Reading a nanobody interface with a NADAR domain-containing protein

The target is a NADAR domain-containing protein, and the sequence shown may be one domain of it. The site combines a helical stretch from P92 to E100, a neighbouring patch from G10 to F14, the Y19 to D22 loop, L29 to P31, and the loop at N53 to T55.

Target sequence: MVDEIDRFDGKYLFLSNFYICDVEYDGILYPHTEAAFHAQKVFDDETKMKFTNVTPKQSKRLGRKVKLREDWNEVKDNIMYEVCKAKFEQNPDIRKLLLETGDATLIEGNTWNDQYWGVCRGKGRNQLGKTLMRIREELRE

The binder is a 115-residue nanobody, numbered sequentially along its chain rather than by an antibody scheme.

Starting design: QVQLVESGGALVQPGGSLRLSCAASGFTISYANMRWYRQAPGKEREWVAGMLIQVNYTSYEDSVKGRFTISRDDARNTVYLQMNSLKPEDTAVYYCNVRYLGRYWGQGTQVTVSS

Predicted complex (target, then binder):
Amino acid sequence: MVDEIDRFDGKYLFLSNFYICDVEYDGILYPHTEAAFHAQKVFDDETKMKFTNVTPKQSKRLGRKVKLREDWNEVKDNIMYEVCKAKFEQNPDIRKLLLETGDATLIEGNTWNDQYWGVCRGKGRNQLGKTLMRIREELRE
Amino acid sequence: QVQLVESGGALVQPGGSLRLSCAASGFTISYANMRWYRQAPGKEREWVAGMLIQVNYTSYEDSVKGRFTISRDDARNTVYLQMNSLKPEDTAVYYCNVRYLGRYWGQGTQVTVSS
């Protein structure tokens, strides 16, 4: 049993928002949590549907182009929680993998200086890692 | 066009064995997560087994663990479900599934375990 997982790649790729898996959120099926998350930057379903058939990189690019809802900074942490929880609730095999991480600290280590969701060179809030550890505890129950 | 075709379903006695096949076309299974599901009459479709390729993880629903084995043959682009020690509660239509930009299902193959 490891004490810490600090990269969401290799055998831990399932922890990444780039991992391809079915995620249904508010009635729309997305191909990964990256798409599900970025689609929530807008309110209208027509624009959300543009995220249902794209790669994670394409989702990130499209997410930068949409007209951002005014309350995004107030809701983005809860939306990340909700889309990630949907991922693990809806995919029993990926849920088993999350629970098999035991009590390990989950850290989204990165090299692209994302210090909000992850940690780069020892710095960052690790909001994604905190969210995943919360979900792991809730799904044990 | 992604297609999945299941075969190998049959009527067998309790304690018997079957091997299901899922032949895939339109994509290469070596990079795709492949799963088996089943649906008994009047029940919701339930996950049975899966191979998560990118994380090298093979897993089973608890009631089939130790009895069922998922495997694949990359050269034939086919996934298998070896089912041993079959029980009446294993009676269902078995489906294979892939998520590859879209979600795809086979037509299903009927497995009946009955005396």

Every structure here is predicted, and every verdict on binding is computed from those structures rather than measured. Each change is made to the best design so far and compared with it.

Problem: What is the expected affinity change for S59N, in the binder's CDR2?

Solution: A decrease. S59 only grazes target D93 and K96, whereas asparagine rests against D93 and hydrogen-bonds to its backbone. Elsewhere, binder Y57 loses its hold on target E100, and binder Q54 moves from target L13 to Y19 and I20. The new bond may not repay that rearrangement.

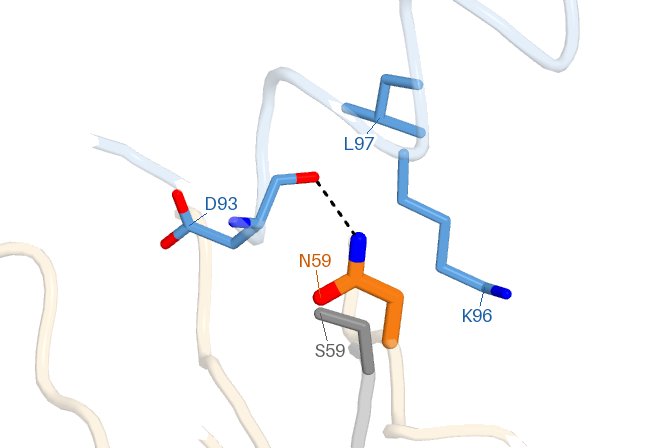
S59N beside target D93, K96 and L97, with the old side chain gray, the new one orange and target residues blue. Here and below, any dashes link polar atoms that lie close in one sampled model; the text counts only contacts that most of the models share.

Problem: With Y57W in CDR2, would the binder be predicted to hold the target more firmly?

Solution: No, far less firmly. Y57 lies against target K96, L97 and E100 and hydrogen-bonds to E100. With tryptophan, the binder has no reliable modelled placement. The larger ring lacks tyrosine's hydroxyl and may fit this helix poorly.

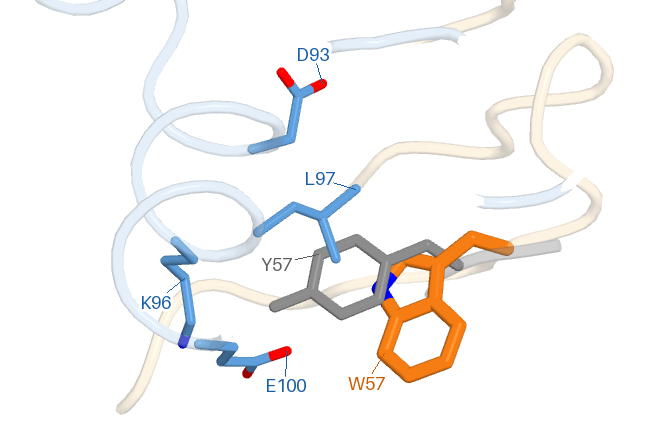
Y57W with target D93, K96, L97 and E100.

Problem: How does Q54G, also in CDR2, affect the modelled bound state?

Solution: It is greatly destabilised. Q54 leans on target L13, and the glycine design has no dependable docked position. Removing the side chain gives up that packing and probably loosens the loop.

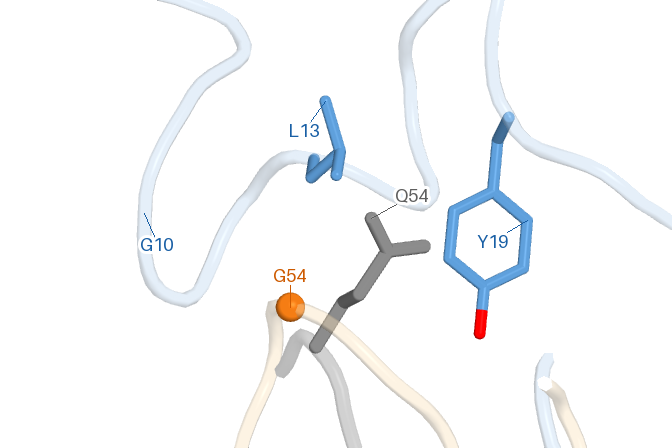
Q54G with target G10, L13 and Y19.

Problem: What is the net effect of R103M, in CDR3, on predicted binding?

Solution: A net loss. R103 both packs against target D22 and forms a salt bridge with it. Methionine keeps the packing but is uncharged, so the missing bridge is the likely cost.

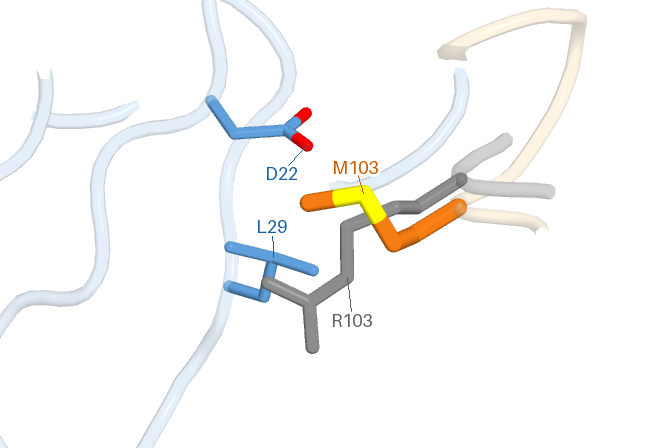
R103M with target D22 and L29.

Problem: Is it true that N33P, in CDR1, is predicted to bind more poorly than the best design so far?

Solution: Yes, much more poorly. N33 hydrogen-bonds to target Y19, while the proline design cannot be placed with confidence. Proline restricts the backbone and lacks an amide hydrogen, so it may distort this end of the loop.

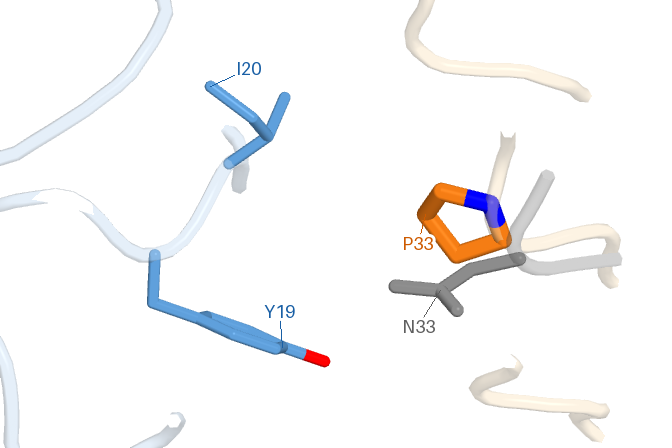
N33P with target Y19 and I20.

Problem: Would passing over L52G, in CDR2, mean missing a better predicted binder?

Solution: No, expected binding falls steeply. L52 sits against target D93, and with glycine no convincing complex emerges. Losing the whole side chain probably leaves a gap in the interface.

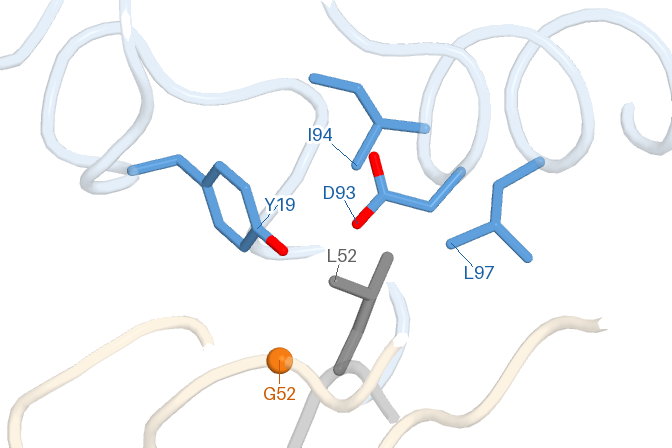
L52G with target Y19, D93, I94 and L97.

Problem: What affinity change is expected from N33I, in CDR1?

Solution: An increase, and the change is carried forward. The hydrogen bond to target Y19 gives way to packing against Y19 and C21. Binder R35 also gains a hydrogen bond to target N91, and binder L52 reaches target I94. An aromatic ring and a cysteine make a fairly nonpolar surface, which seems to suit isoleucine better than a polar amide.

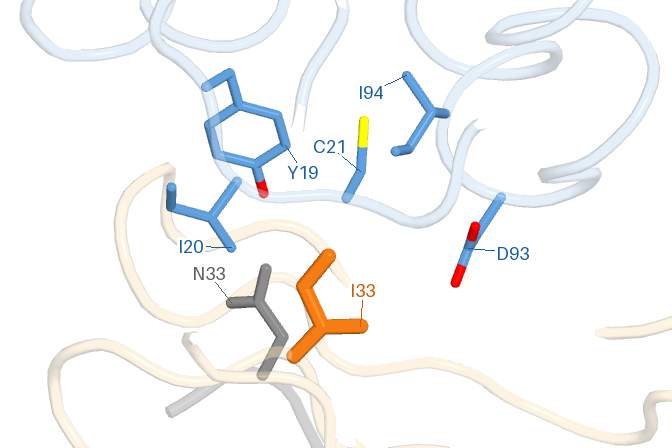
N33I with target Y19, I20, C21, D93 and I94.

Problem: Would L101G, in CDR3, give the binder a firmer predicted grip?

Solution: No, a much weaker one. L101 only brushes target I20 and P31, and glycine makes no lasting contact. Such light contacts hardly explain so large a loss, though leucine may also support the loop's shape.

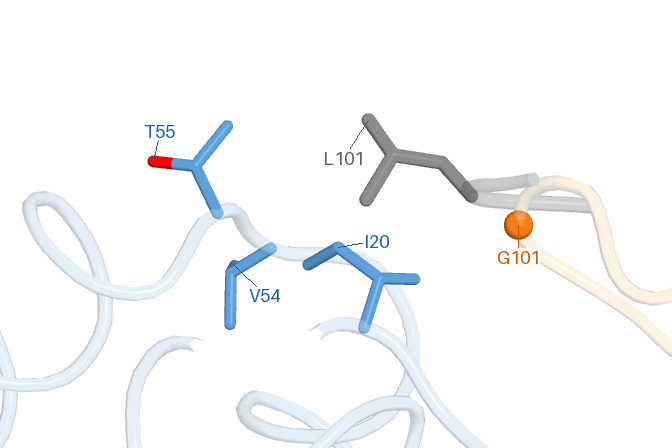
L101G with target I20, V54 and T55.

Problem: What does R99K, in CDR3, do to the modelled bound state?

Solution: It destabilises it severely. R99 forms a salt bridge with target D22 and packs against C21 and P31. Lysine keeps the bridge but packs only on D22. Binder I33 loses target Y19 and C21, and binder R35 loses target N91, while binder Q54 picks up target Y19 and I20. Positive charge is evidently not enough, and arginine's reach and flat tip may help seat the neighbouring residues.

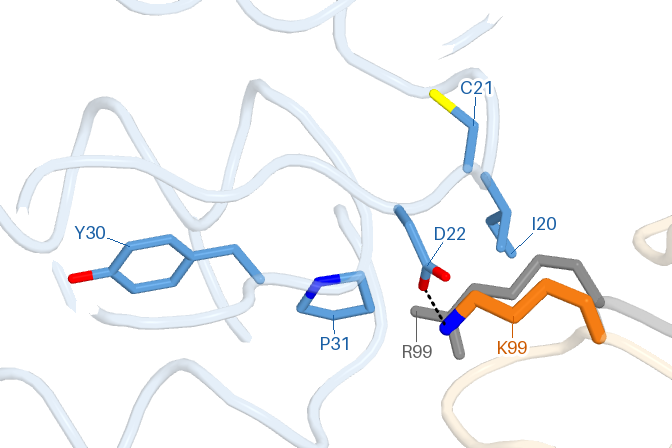
R99K with target I20, C21, D22, Y30 and P31.

Problem: What is the net predicted effect of L52Q, in CDR2?

Solution: A large loss of binding. L52 now touches both D93 and I94 of the target, and the glutamine design finds no trustworthy binding position. A polar amide is probably a poor substitute beside the nonpolar I94.

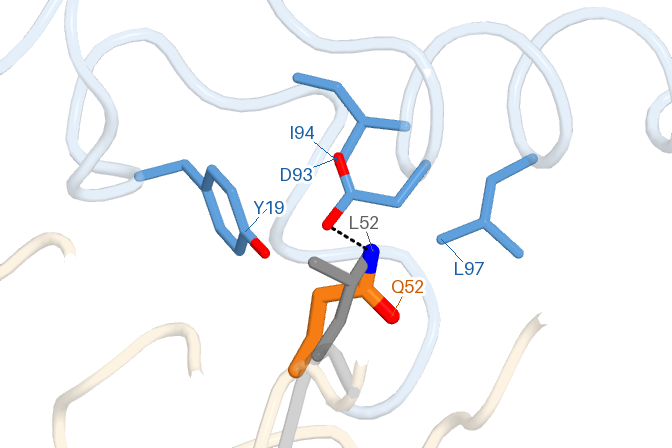
L52Q with target Y19, D93, I94 and L97.

Problem: Is a colleague correct to expect poorer binding from R103G, in CDR3?

Solution: Yes, the prediction is far poorer. R103 packs against target D22 and L29 and pairs with D22's charge, while glycine keeps no stable contact. Methionine, which retained some packing, cost less on the earlier design, suggesting that both length and charge contribute.

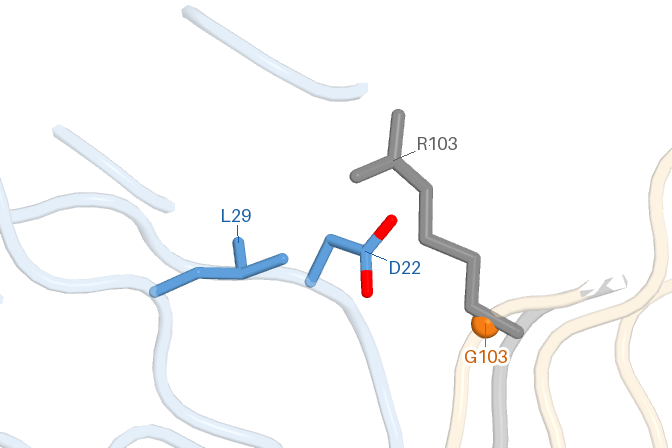
R103G with target D22 and L29.

Problem: Would leaving out R99E, in CDR3, forfeit a better predicted binder?

Solution: No, computed binding declines. Glutamate replaces the salt bridge with a negative charge close to the equally negative target D22, and the binder shifts. Binder I33 loses target Y19 and C21, and binder R35 loses target N91. Binder Y31 meets target I20, and binder Q54 meets target Y19 and I20. Repulsion is a plausible cost, but the contacts do not explain why this loss is smaller than with lysine.

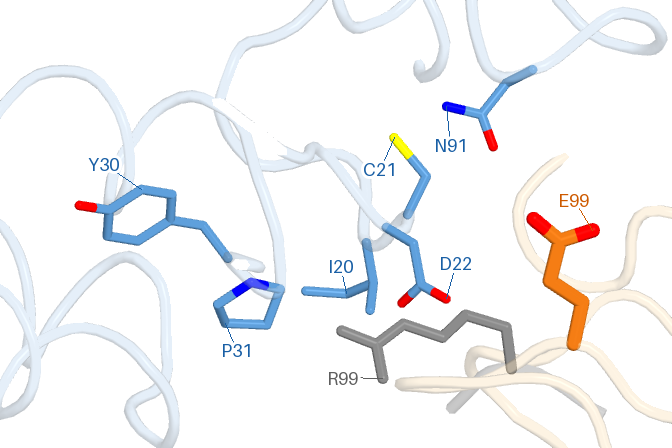
R99E with target I20, C21, D22, Y30, P31 and N91.

Problem: What is the expected affinity change for L101I, in CDR3?

Solution: None to speak of, so leucine stays. In place of leucine's faint contact with target I20 and P31, isoleucine packs against I20, N53, V54 and T55. Binder R35 also gains a salt bridge to target D22. The extra contacts bring no predicted benefit, and given the glycine result, nonpolar bulk may matter more here than exact shape.

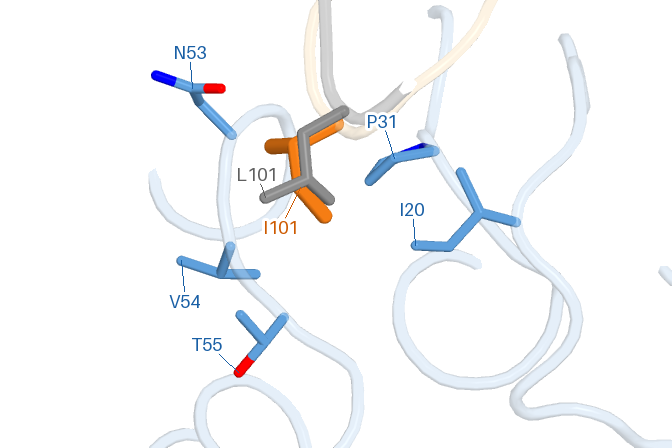
L101I with target I20, P31, N53, V54 and T55.

Problem: Would the binder be expected to hold on more firmly with S59Y, in CDR2?

Solution: No, far less firmly. Serine just skims target D93 and K96, and tyrosine leaves the binder without a credible placement. Asparagine also fared worse, so there may be little room for a larger side chain against this helix.

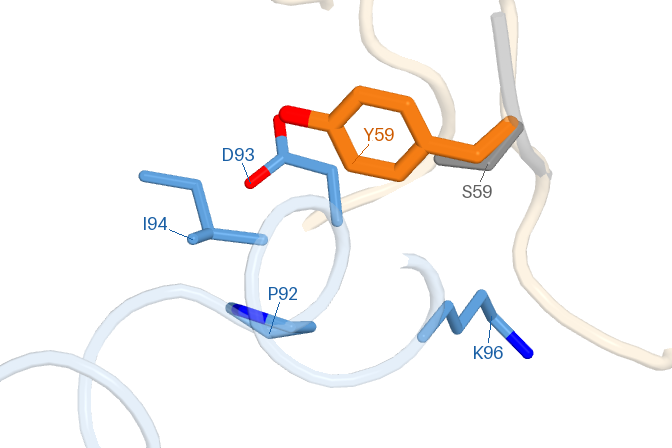
S59Y laid onto the earlier design's pose, with target P92, D93, I94 and K96.

Problem: How does the modelled bound state respond to Y57E, in CDR2?

Solution: It is strongly destabilised. Y57 packs against target L97 and E100 and hydrogen-bonds to E100, and no reliable complex is predicted with glutamate. The change removes the ring and could bring like charges together. Since tryptophan also fared badly, the pairing of a modest ring with a hydroxyl donor seems important.

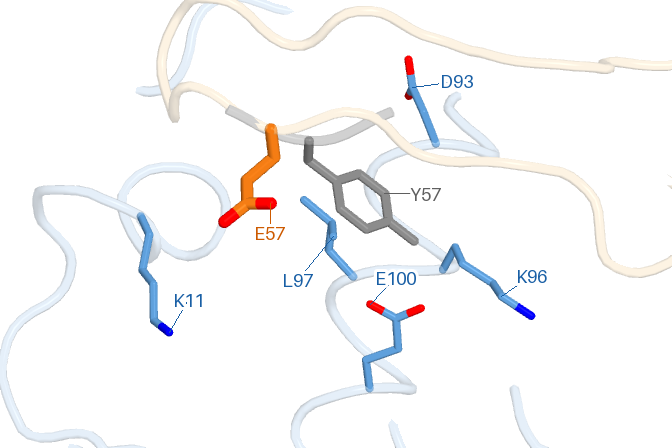
Y57E with target K11, D93, K96, L97 and E100.

Problem: What is the net effect of Y100S, in the binder's CDR3, on predicted binding?

Solution: A net gain, and the design becomes the best so far. Tyrosine and serine alike make only glancing contact with target I20. The differences lie nearby: binder R99 hydrogen-bonds to the backbone of target Y30, binder L101 packs against target P31, and binder R35 forms a salt bridge with target D22. Removing the bulky ring may let CDR3 settle more closely.

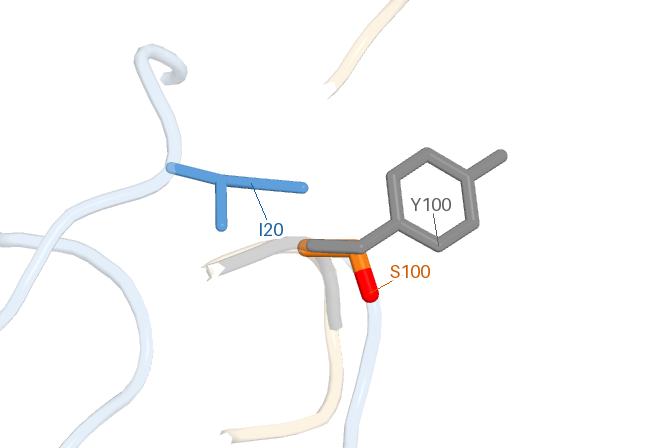
Y100S with target I20.

Problem: Is it true that M34L, in CDR1, is predicted to bind more poorly than the best design so far?

Solution: No, it is predicted to bind more strongly, and it is kept. Neither methionine nor leucine makes steady contact with the target. Binder R35 even loses its bridge to target D22, and binder R99 its packing on target C21. The contacts do not explain the gain, although this position usually faces a nanobody's core and could act through internal packing.

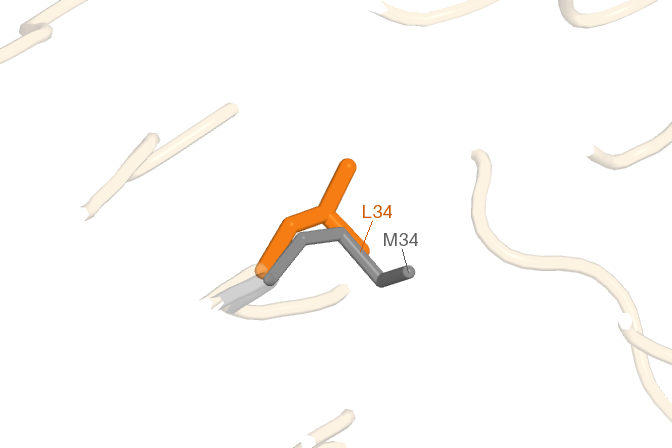
M34L, with no target residue close enough to be drawn.

Problem: Would skipping L52V, in CDR2, mean missing a better predicted binder?

Solution: No, expected binding drops sharply. Leucine packs against target D93 and I94, while the shorter valine touches Y19 and D93. Binder V55 loses target L13, and binder D62 loses its salt bridge to target K96. New contacts from binder R35, Q54 and R99 to the target's Y19 to D22 loop do not compensate. Taken with glycine and glutamine, this suggests a need for leucine's length as well as its nonpolar character.

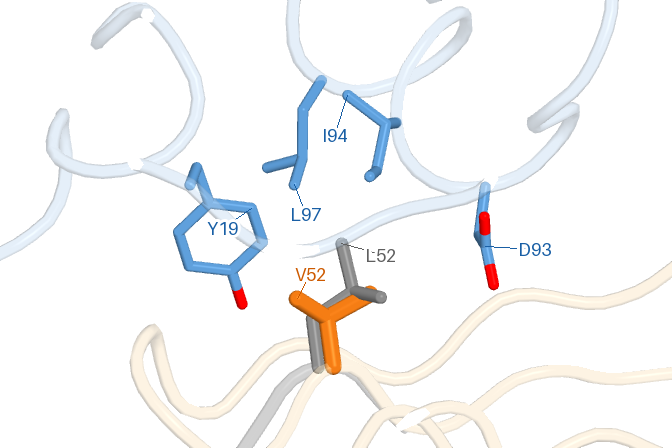
L52V with target Y19, D93, I94 and L97.

The best design overall carries N33I, M34L and Y100S. It is predicted to bind far better than the starting design, and its interface is modelled with confidence.

Final design: QVQLVESGGALVQPGGSLRLSCAASGFTISYAILRWYRQAPGKEREWVAGMLIQVNYTSYEDSVKGRFTISRDDARNTVYLQMNSLKPEDTAVYYCNVRSLGRYWGQGTQVTVSS

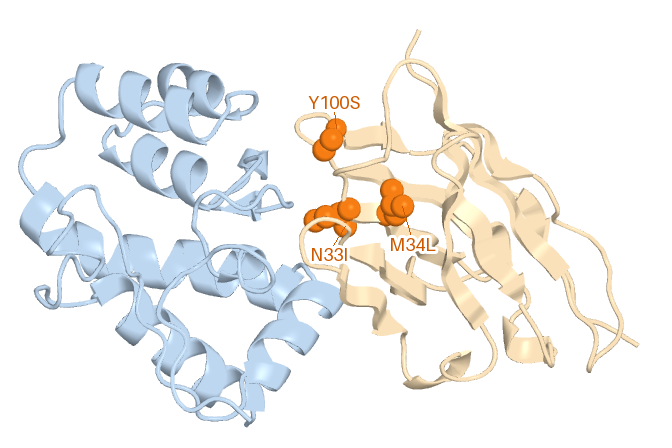
The whole final complex, with the target pale blue, the binder pale orange and the side chains that differ from the start as orange spheres.

Along the target's P92 to E100 helix, the predictions favor leucine at binder position 52 against D93 and I94, and tyrosine at 57 against K96, L97 and E100. Position 59 does best as a small serine, and Q54 does better than glycine beside target L13. The modelled interface also includes binder W47 against the helix, V55 against target K11 and L13, and salt bridges from binder R35 to target D93 and binder D62 to target K96, though these binder residues are never varied.

Around the target's Y19 to D22 loop, the predictions favor nonpolar isoleucine at binder position 33 against Y19 and C21, and arginines at 99 and 103 that pair with D22 while packing on P31 and L29 respectively. They also favor a small serine at binder position 100, leucine or isoleucine at 101, and leucine at 34 behind the interface.

They weigh against glycine at binder positions 52, 54, 101 and 103, proline at 33, added bulk at 57 or 59, and shorter or polar residues at 52. Glutamate at 57 or 99, near the target's acidic residues, is also disfavored, as is lysine in place of R99.